# Fitting a helical minibinder to a DUF3806 protein

This site posed a problem of mixed chemistry. Its helices and neighbouring strands offered phenylalanines, methionines, leucines and tyrosines, interspersed with acidic and basic side chains. A binder had to cover the oily surface while leaving each charge either a partner or access to water.

The target was a DUF3806 domain-containing protein from Dielma fastidiosa: MNQSYYESVRNQFERLRKALQEDGQTVNMCECMFLGYALDCIKLADEEFQFELDGSESSLLQFDEILHAAHLAYQTGELKEADLAEFSKLFAGYAGTVLIQQLGGVWTYAQDAAEHVGPAIDFNGNHLFMVGKMADCIIKDEPYSRFYQWIKENQ

The starting design was a 66-residue minibinder with three helices: MKKKSFAARFKRFRDFLKNDEWKKFIRPVVLEKIRKVLESDDDDDDEEEKERELRRLLRFERAFFD

A model of the two together, with the target as the first chain:
């Protein structure tokens, strides 16, 4: 496990988690949740894949391999719809945390339209619905790093 | 590689996620905030603000803990 990056994310998570317990504190609850999911994703990568997700843009190549593995499990029916939903949040945690750290943005709970409701990253005035994006990558077997590169090039 | 199938790796981690410590910690905090909104000091202080806060908390709880 890359303890340096994991510890950095864990410290950010713990700061928000403690603040969430205090009355009168404004806490970005979506940020807190997706930092927790990012920690889970780093743990999954380390324990089940022996990949070091270190928050770098190059780590997204290994992240893509994990998404591809999730696609294969989905194709066989071994990853059920409820599993897909939960793992999509886990993957959105890492993907979104890296995106924010590298490119900017902020987690929010968006309500753009009837079908565009839920957690998102507010990025340059647009909402990126990362959980849905992870599910899409898994179902269609598409690399997330391609989407990330598009975002980077179209800032 | 081949003996530990991809499904076996996700199955183990899925079980971990159902019992994840950070989720178990945060959900009670959210539920307590919901309970406090429902039991506010005065039952007729600001019904519109109370309803708006409750809706926000319930949407959040549903999104992450369903």

Every structure here was generated by a model, and every effect on binding was predicted from those structures rather than measured. Each round edited the current lead, meaning the best design so far.

## The aromatic contacts and their neighbours

Round 1 put tyrosine in place of both Arg14 and Phe60. Arg14 had formed a salt bridge with target Asp83 and leaned on Phe87, while Phe60 had covered target Met29, Cys30 and Met33. The result was a poorer predicted binder. It had no reliable modelled placement, so the lost charge pair and a hydroxyl on an oily patch were only candidate explanations.

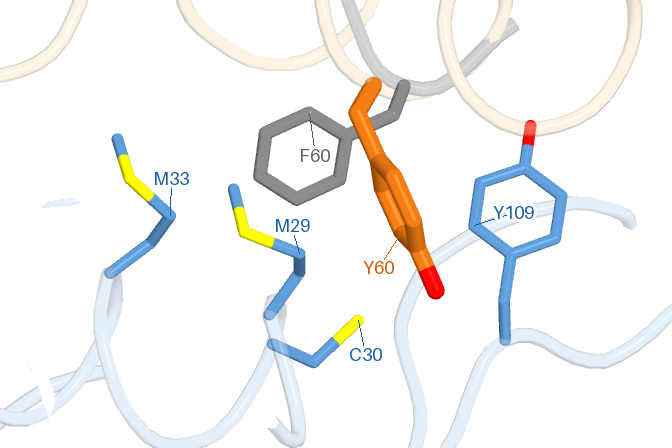
Tyrosine (orange) in place of binder Phe60 (gray), with target Met29, Cys30, Met33 and Tyr109 in blue. These views use one predicted model apiece and draw its polar contacts as dashes; a bond that most other predictions lack is treated as absent in the text.

Round 2 tried glutamine in place of Trp22 and histidine in place of Lys36. The tryptophan had nestled among target Phe13, Met33, Gly36 and Tyr37, hydrogen-bonding to Asp40 and the Gly36 backbone; the lysine had paired with target Asp23. This made a poorer predicted binder, with uncertain contacts. Glutamine could donate hydrogen bonds, but probably could not replace the broad indole ring.

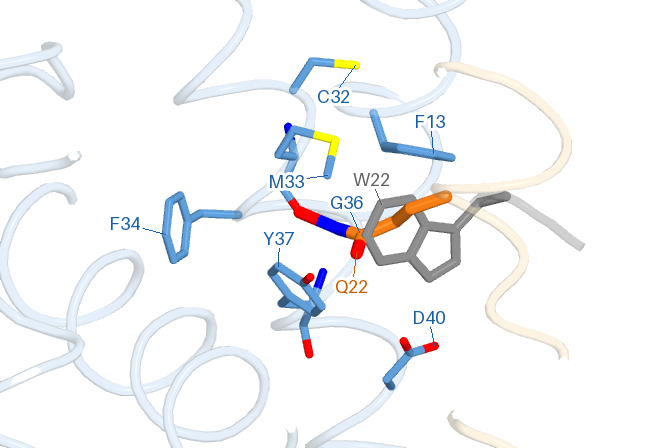
Glutamine in place of Trp22, with target Phe13, Met33, Tyr37 and Asp40.

In round 3, lysine went in place of Ile26, which had touched target Phe13, Leu20 and Met33, and leucine in place of Phe60, over the target's methionines. A far poorer predicted binder emerged, and it could not be placed with confidence. Burying a charge was a plausible cost, although the lost ring may have contributed.

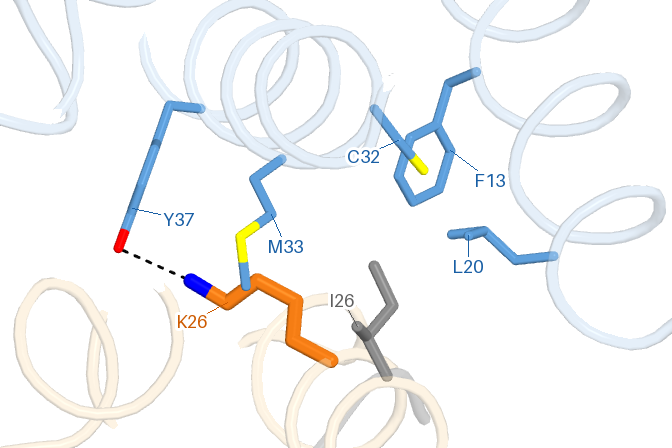
Lysine in place of Ile26, with target Phe13, Leu20 and Met33.

Round 4 set glutamate in place of Phe65, a third-helix residue resting on target Met33. That edit alone gave a poorer predicted binder. Its contacts were unresolved, but a carboxylate presumably made an unsuitable neighbour for methionine.

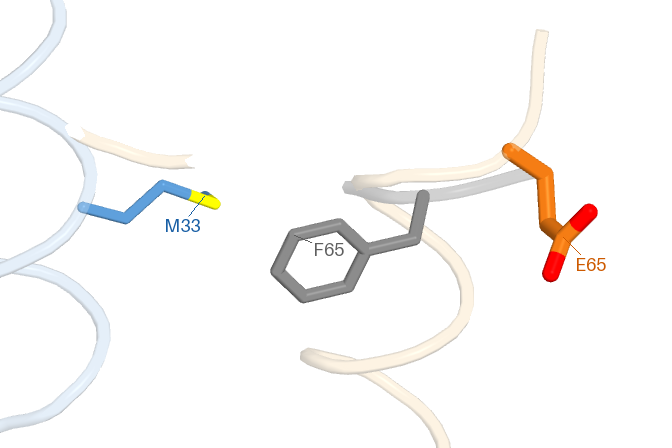
Glutamate in place of Phe65, with target Met33.

Round 5 combined leucine in place of the binder's Phe13 with serine in place of Trp22. The former had lain against target Asp40, Lys43, Leu44, Phe87 and Leu90, the latter beside target Tyr37 and Asp40. The pair yielded a poorer predicted binder with no dependable geometry. Shrinking both rings probably left too much surface uncovered.

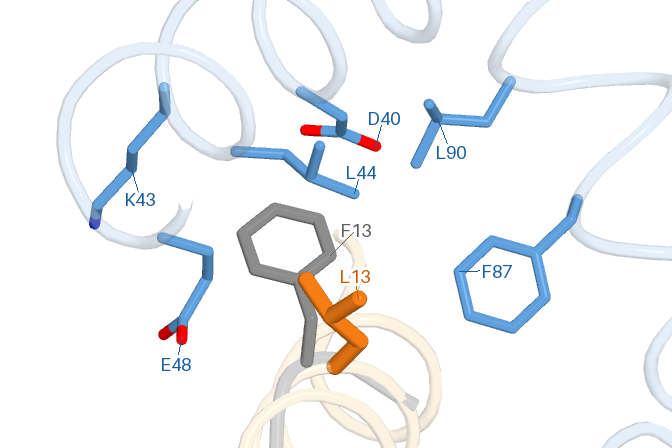
Leucine in place of binder Phe13, with target Lys43, Leu44, Phe87 and Leu90.

Round 6 made a single edit, leucine in place of Trp22, removing the ring that met target Tyr37 and bonded to Asp40. It was a poorer predicted binder. No clear arrangement emerged, but the outcome suggested that hydrophobicity alone was insufficient here.

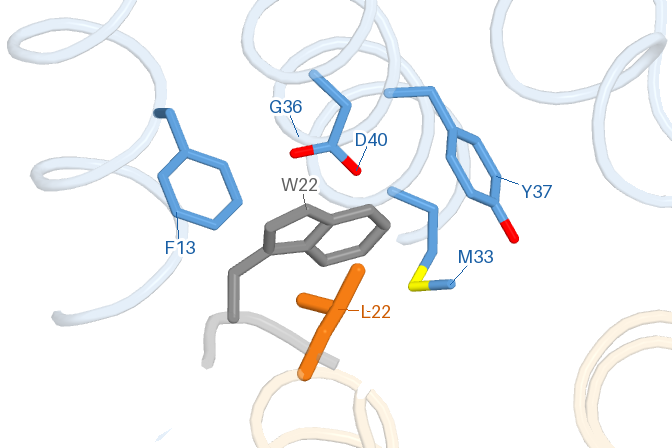
Leucine in place of Trp22, with target Phe13, Met33, Tyr37 and Asp40.

Round 7 brought phenylalanine in place of Leu17 and glutamate in place of Asp20. Leu17 had contacted target Asp40, Phe87 and Leu90, and Asp20, in the following loop, had sat near the like charge of Asp40. The variant proved a poorer predicted binder, its position uncertain. The ring may have crowded the site, and glutamate retained the potentially repulsive charge.

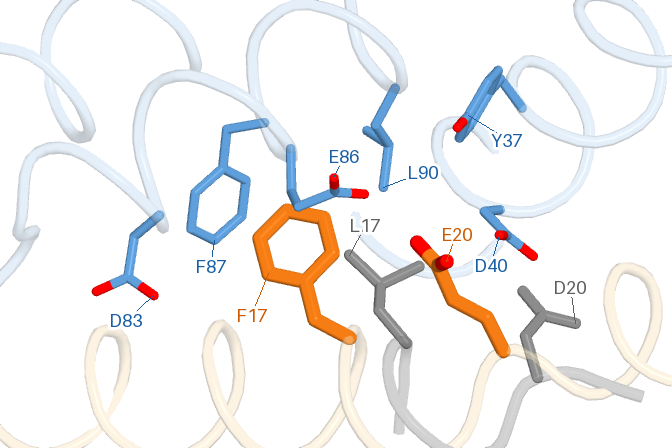
Phenylalanine in place of Leu17 and glutamate in place of Asp20, with target Asp40, Phe87 and Leu90.

Round 8 put arginine in place of Phe10 and phenylalanine in place of Arg14. Phe10 had filled a pocket of target Phe49, Ala69, Ala70, Leu79, Phe87 and Phe91, while Arg14 had paired with target Asp83. Together they made a poorer predicted binder. No trustworthy structure resulted, but a charge in that pocket and a missing salt bridge were both likely liabilities.

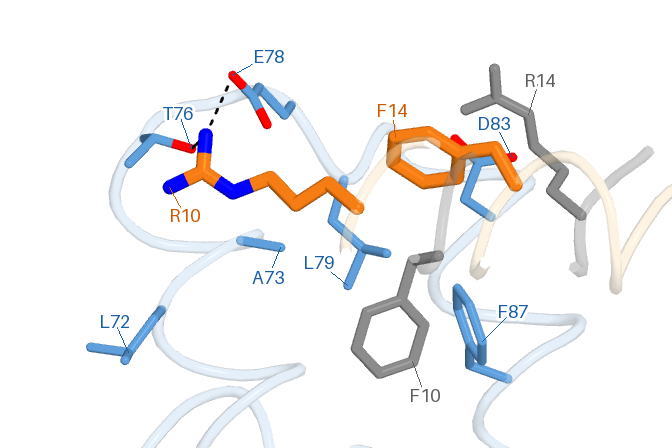
Arginine in place of Phe10 and phenylalanine in place of Arg14, with target Leu79, Asp83 and Phe87.

For round 9, glutamate stood in place of Phe60, the ring over target Met29, Cys30 and Met33. This was a poorer predicted binder whose contacts could not be assigned. The sulfur-rich patch probably offered little compensation for stripping water from an acid.

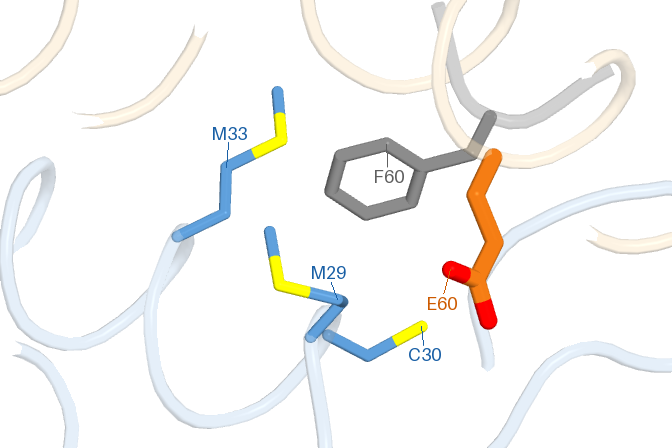
Glutamate in place of Phe60, with target Met29, Cys30 and Met33.

## Around the target's acidic residues

Round 10 tried glutamate in place of Trp22, the hydrogen-bond donor to target Asp40. The edit left a poorer predicted binder with no settled placement. Repulsion was possible, but glutamine and leucine had also fallen short, making loss of the indole the simplest shared explanation.

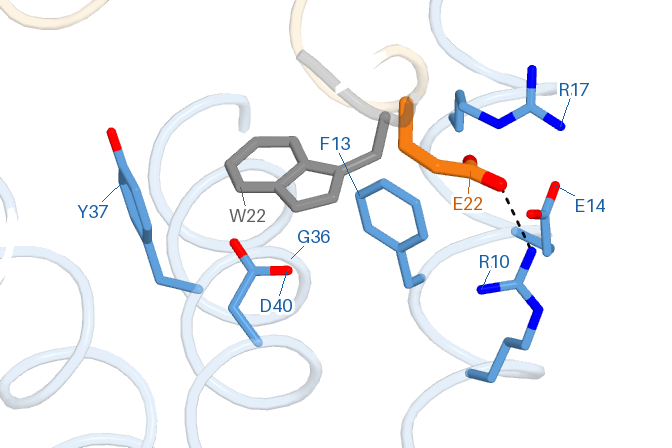
Glutamate in place of Trp22, with target Phe13, Arg17, Tyr37 and Asp40.

Round 11 used leucine in place of both binder Phe13 and Lys23. The ring had reached target Leu44, Phe87 and Leu90; the lysine had hydrogen-bonded to target Tyr37 and paired with Glu86. A poorer predicted binder followed, without a reliable view of its interface. Either reduced packing or lost polar bonds could have been responsible.

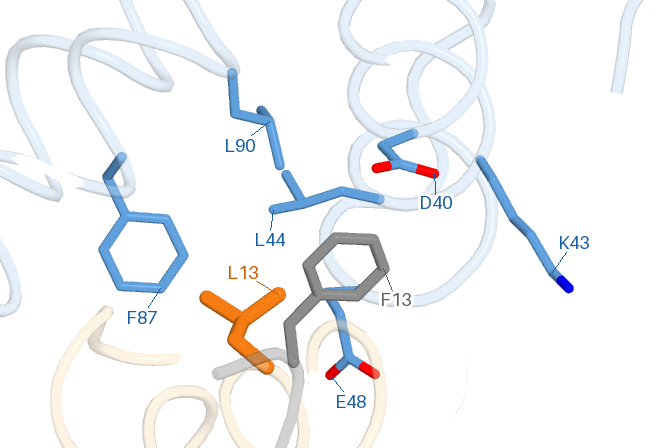
Leucine in place of binder Phe13, with target Asp40, Leu44, Phe87 and Leu90.

Round 12 introduced lysine in place of Arg9 and methionine in place of Arg14. Arg9 had touched target Glu48 and Phe49 and bonded to the Glu48 backbone; Arg14 had met target Asp83 and Phe87. The outcome was a comparable predicted binder, so the starting design remained the current lead. Lysine reproduced the old contacts, and methionine kept the packing without the salt bridge. Binder Phe10 also reached target Ile66, and binder Lys33 bonded to the target's Leu20 backbone. The salt bridge thus seemed dispensable, at least in this combination.

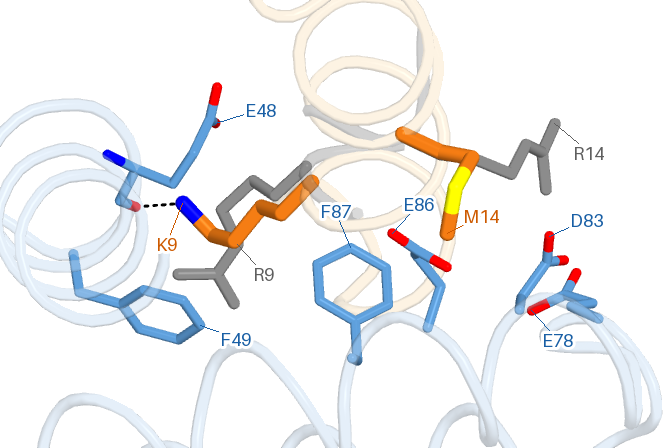
Methionine in place of Arg14 and lysine in place of Arg9, with target Glu48, Phe49, Asp83 and Phe87.

In round 13, asparagine went in place of Lys23, the partner of target Tyr37 and Glu86, and isoleucine in place of Lys33, which had rested on target Leu20. This was a far poorer predicted binder, and its docking was uncertain. Asparagine lacked lysine's reach and charge, a plausible cause that could not be separated from the isoleucine's effect.

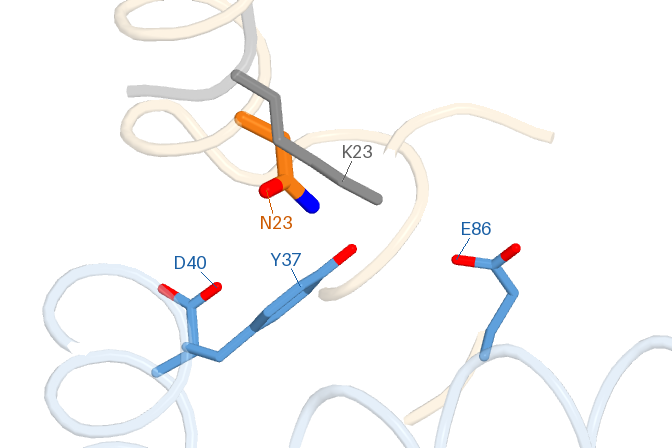
Asparagine in place of Lys23, with target Tyr37, Asp40 and Glu86.

## The strands beside the third helix

Round 14 put leucine in place of both Lys11 and Arg59. Lys11 had no consistent target contact, whereas Arg59 had lain on target Tyr109 and hydrogen-bonded to Gln111. The design was a better predicted binder and became the current lead. Leu59 stayed against Tyr109 and bonded to it through its own backbone, while Leu11 only grazed target Glu78, Leu79 and Asp83. Binder Phe10 added target Leu44 and Ile66. Leucine may have suited the tyrosine ring, but neither edit was tested alone.

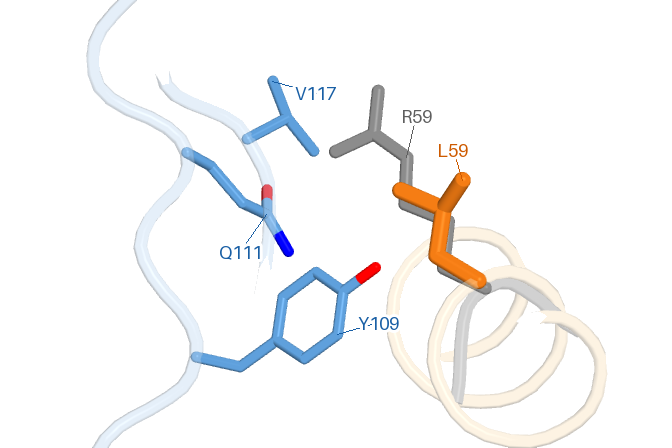
Leucine in place of Arg59, with target Tyr109, Gln111 and Val117.

Round 15 added tyrosine in place of Phe16 and threonine in place of Ala63. Phe16 had leaned on target Lys43; Ala63 had touched target Tyr109, its own backbone bonding to target Lys89. These edits made a far better predicted binder, and both were carried forward. Threonine kept alanine's contacts, hydrogen-bonded to Tyr109 and reached target Pro119. Tyr16 remained on Lys43, and binder Ala7 met target Ala73. Threonine's hydroxyl and methyl plausibly matched this partly polar corner, though Tyr16 may have shared the credit.

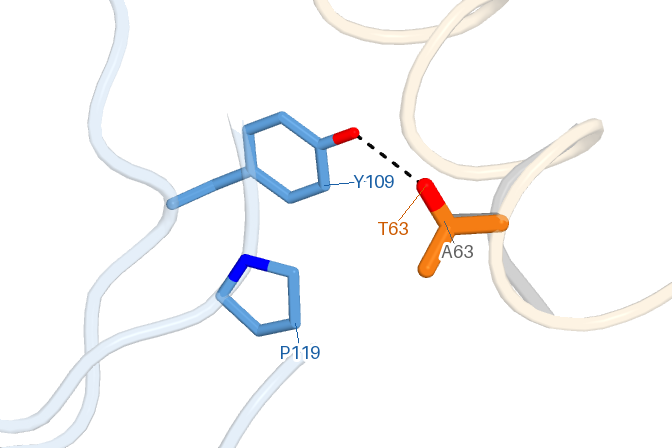
Threonine in place of Ala63, with target Tyr109 and Pro119.

## The methionine patch and the phenylalanine pocket

Round 16 set histidine in place of Leu11, at the fringe near target Glu78, and tyrosine in place of Ile26, by then against target Phe13 and Met33. The result was a far poorer predicted binder. Yet His11 bonded to the Glu78 backbone, and Tyr26 added target Leu20, Met29 and Cys32. Elsewhere, contacts shifted both ways: binder Lys4 paired with target Glu48, for example, while binder Phe64 left target Cys30. The contacts did not explain so large a decline.

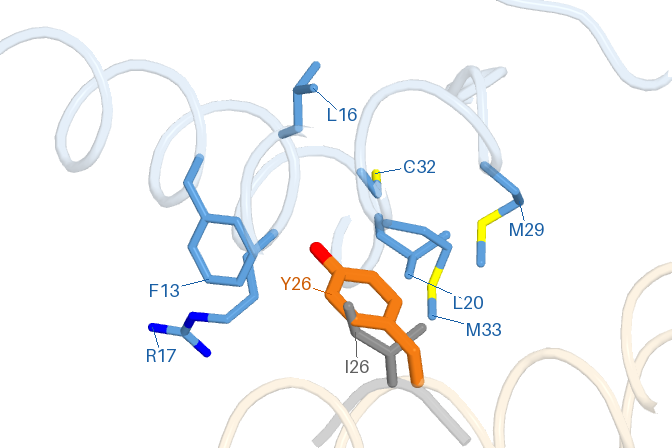
Tyrosine in place of Ile26, with target Phe13, Leu20, Met29, Cys32 and Met33.

Round 17 tried leucine in place of both Phe60 and Phe64. Both rings had covered target Cys30 and Met33, with Phe60 also on Met29 and Phe64 on Phe34, Tyr37 and Pro119. That produced a far poorer predicted binder. Leu60 kept the methionines and touched target Tyr109, but Leu64 retained only Met33 and Tyr37. Binder Ile26 and Phe65 also lost Met33, suggesting that the smaller side chains had loosened the whole patch.

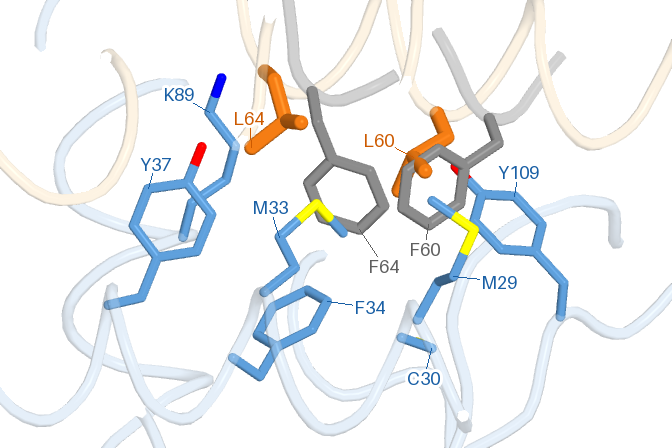
Leucine in place of Phe60 and Phe64, with target Met29, Cys30, Met33, Phe34 and Tyr37.

Round 18 put methionine in place of Phe10, then enclosed by target Leu44, Phe49, Ile66, Ala69, Ala70, Leu79 and Phe87. Compared with the current lead, it was a poorer predicted binder. Methionine gained target Phe91 but lost Leu44, Ile66 and Leu79. A flexible chain probably filled this pocket less well than a rigid ring.

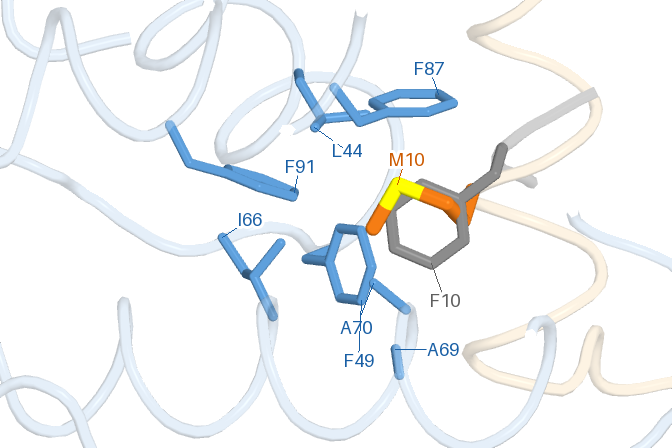
Methionine in place of Phe10, with target Leu44, Phe49, Ile66, Phe87 and Phe91.

Round 19 brought phenylalanine in place of Arg56, which had only brushed target Gln111. A better predicted binder resulted, and the edit was kept. The ring lay against target Met29 and Tyr109, apparently extending the nonpolar cover from the methionine patch to the strands. Binder Tyr16 also gained a hydrogen bond to target Lys43, and binder Leu59 reached target Val117.

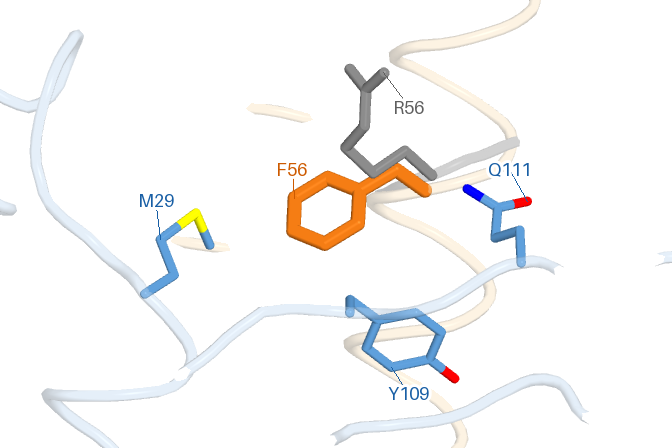
Phenylalanine in place of Arg56, with target Met29, Tyr109 and Gln111.

## The whole interface

The design from round 19 was the best overall, a far better predicted binder than the start, with a confidently modelled interface. Its retained edits were Leu11, Tyr16, Phe56, Leu59 and Thr63.

Its sequence was: MKKKSFAARFLRFRDYLKNDEWKKFIRPVVLEKIRKVLESDDDDDDEEEKERELRFLLLFERTFFD

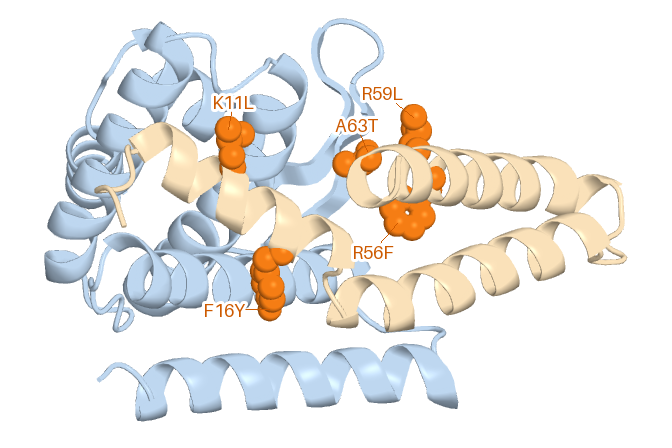
The final complex, with the target pale blue, the binder pale orange and side chains differing from the start as orange spheres.

The predictions favored a binder with an aromatic framework: Phe10 in the hydrophobic pocket, Trp22 bonded to target Asp40, and Phe60, Phe64 and Phe65 around target Met33. On the less direct evidence of paired edits, they also favored keeping the binder's Phe13, Leu17, Lys23 and Ile26. Binder positions 9 and 14 tolerated lysine and methionine, both long and flexible.

Facing target Tyr109, the predictions preferred phenylalanine at binder position 56, along with leucine at 59 and threonine at 63, although those two arrived with Leu11 and Tyr16 respectively. They disfavored shrinking the central rings or putting charges against the oily patches. What this target appeared to want was an intact aromatic core, with close, uncharged packing extended onto its strands.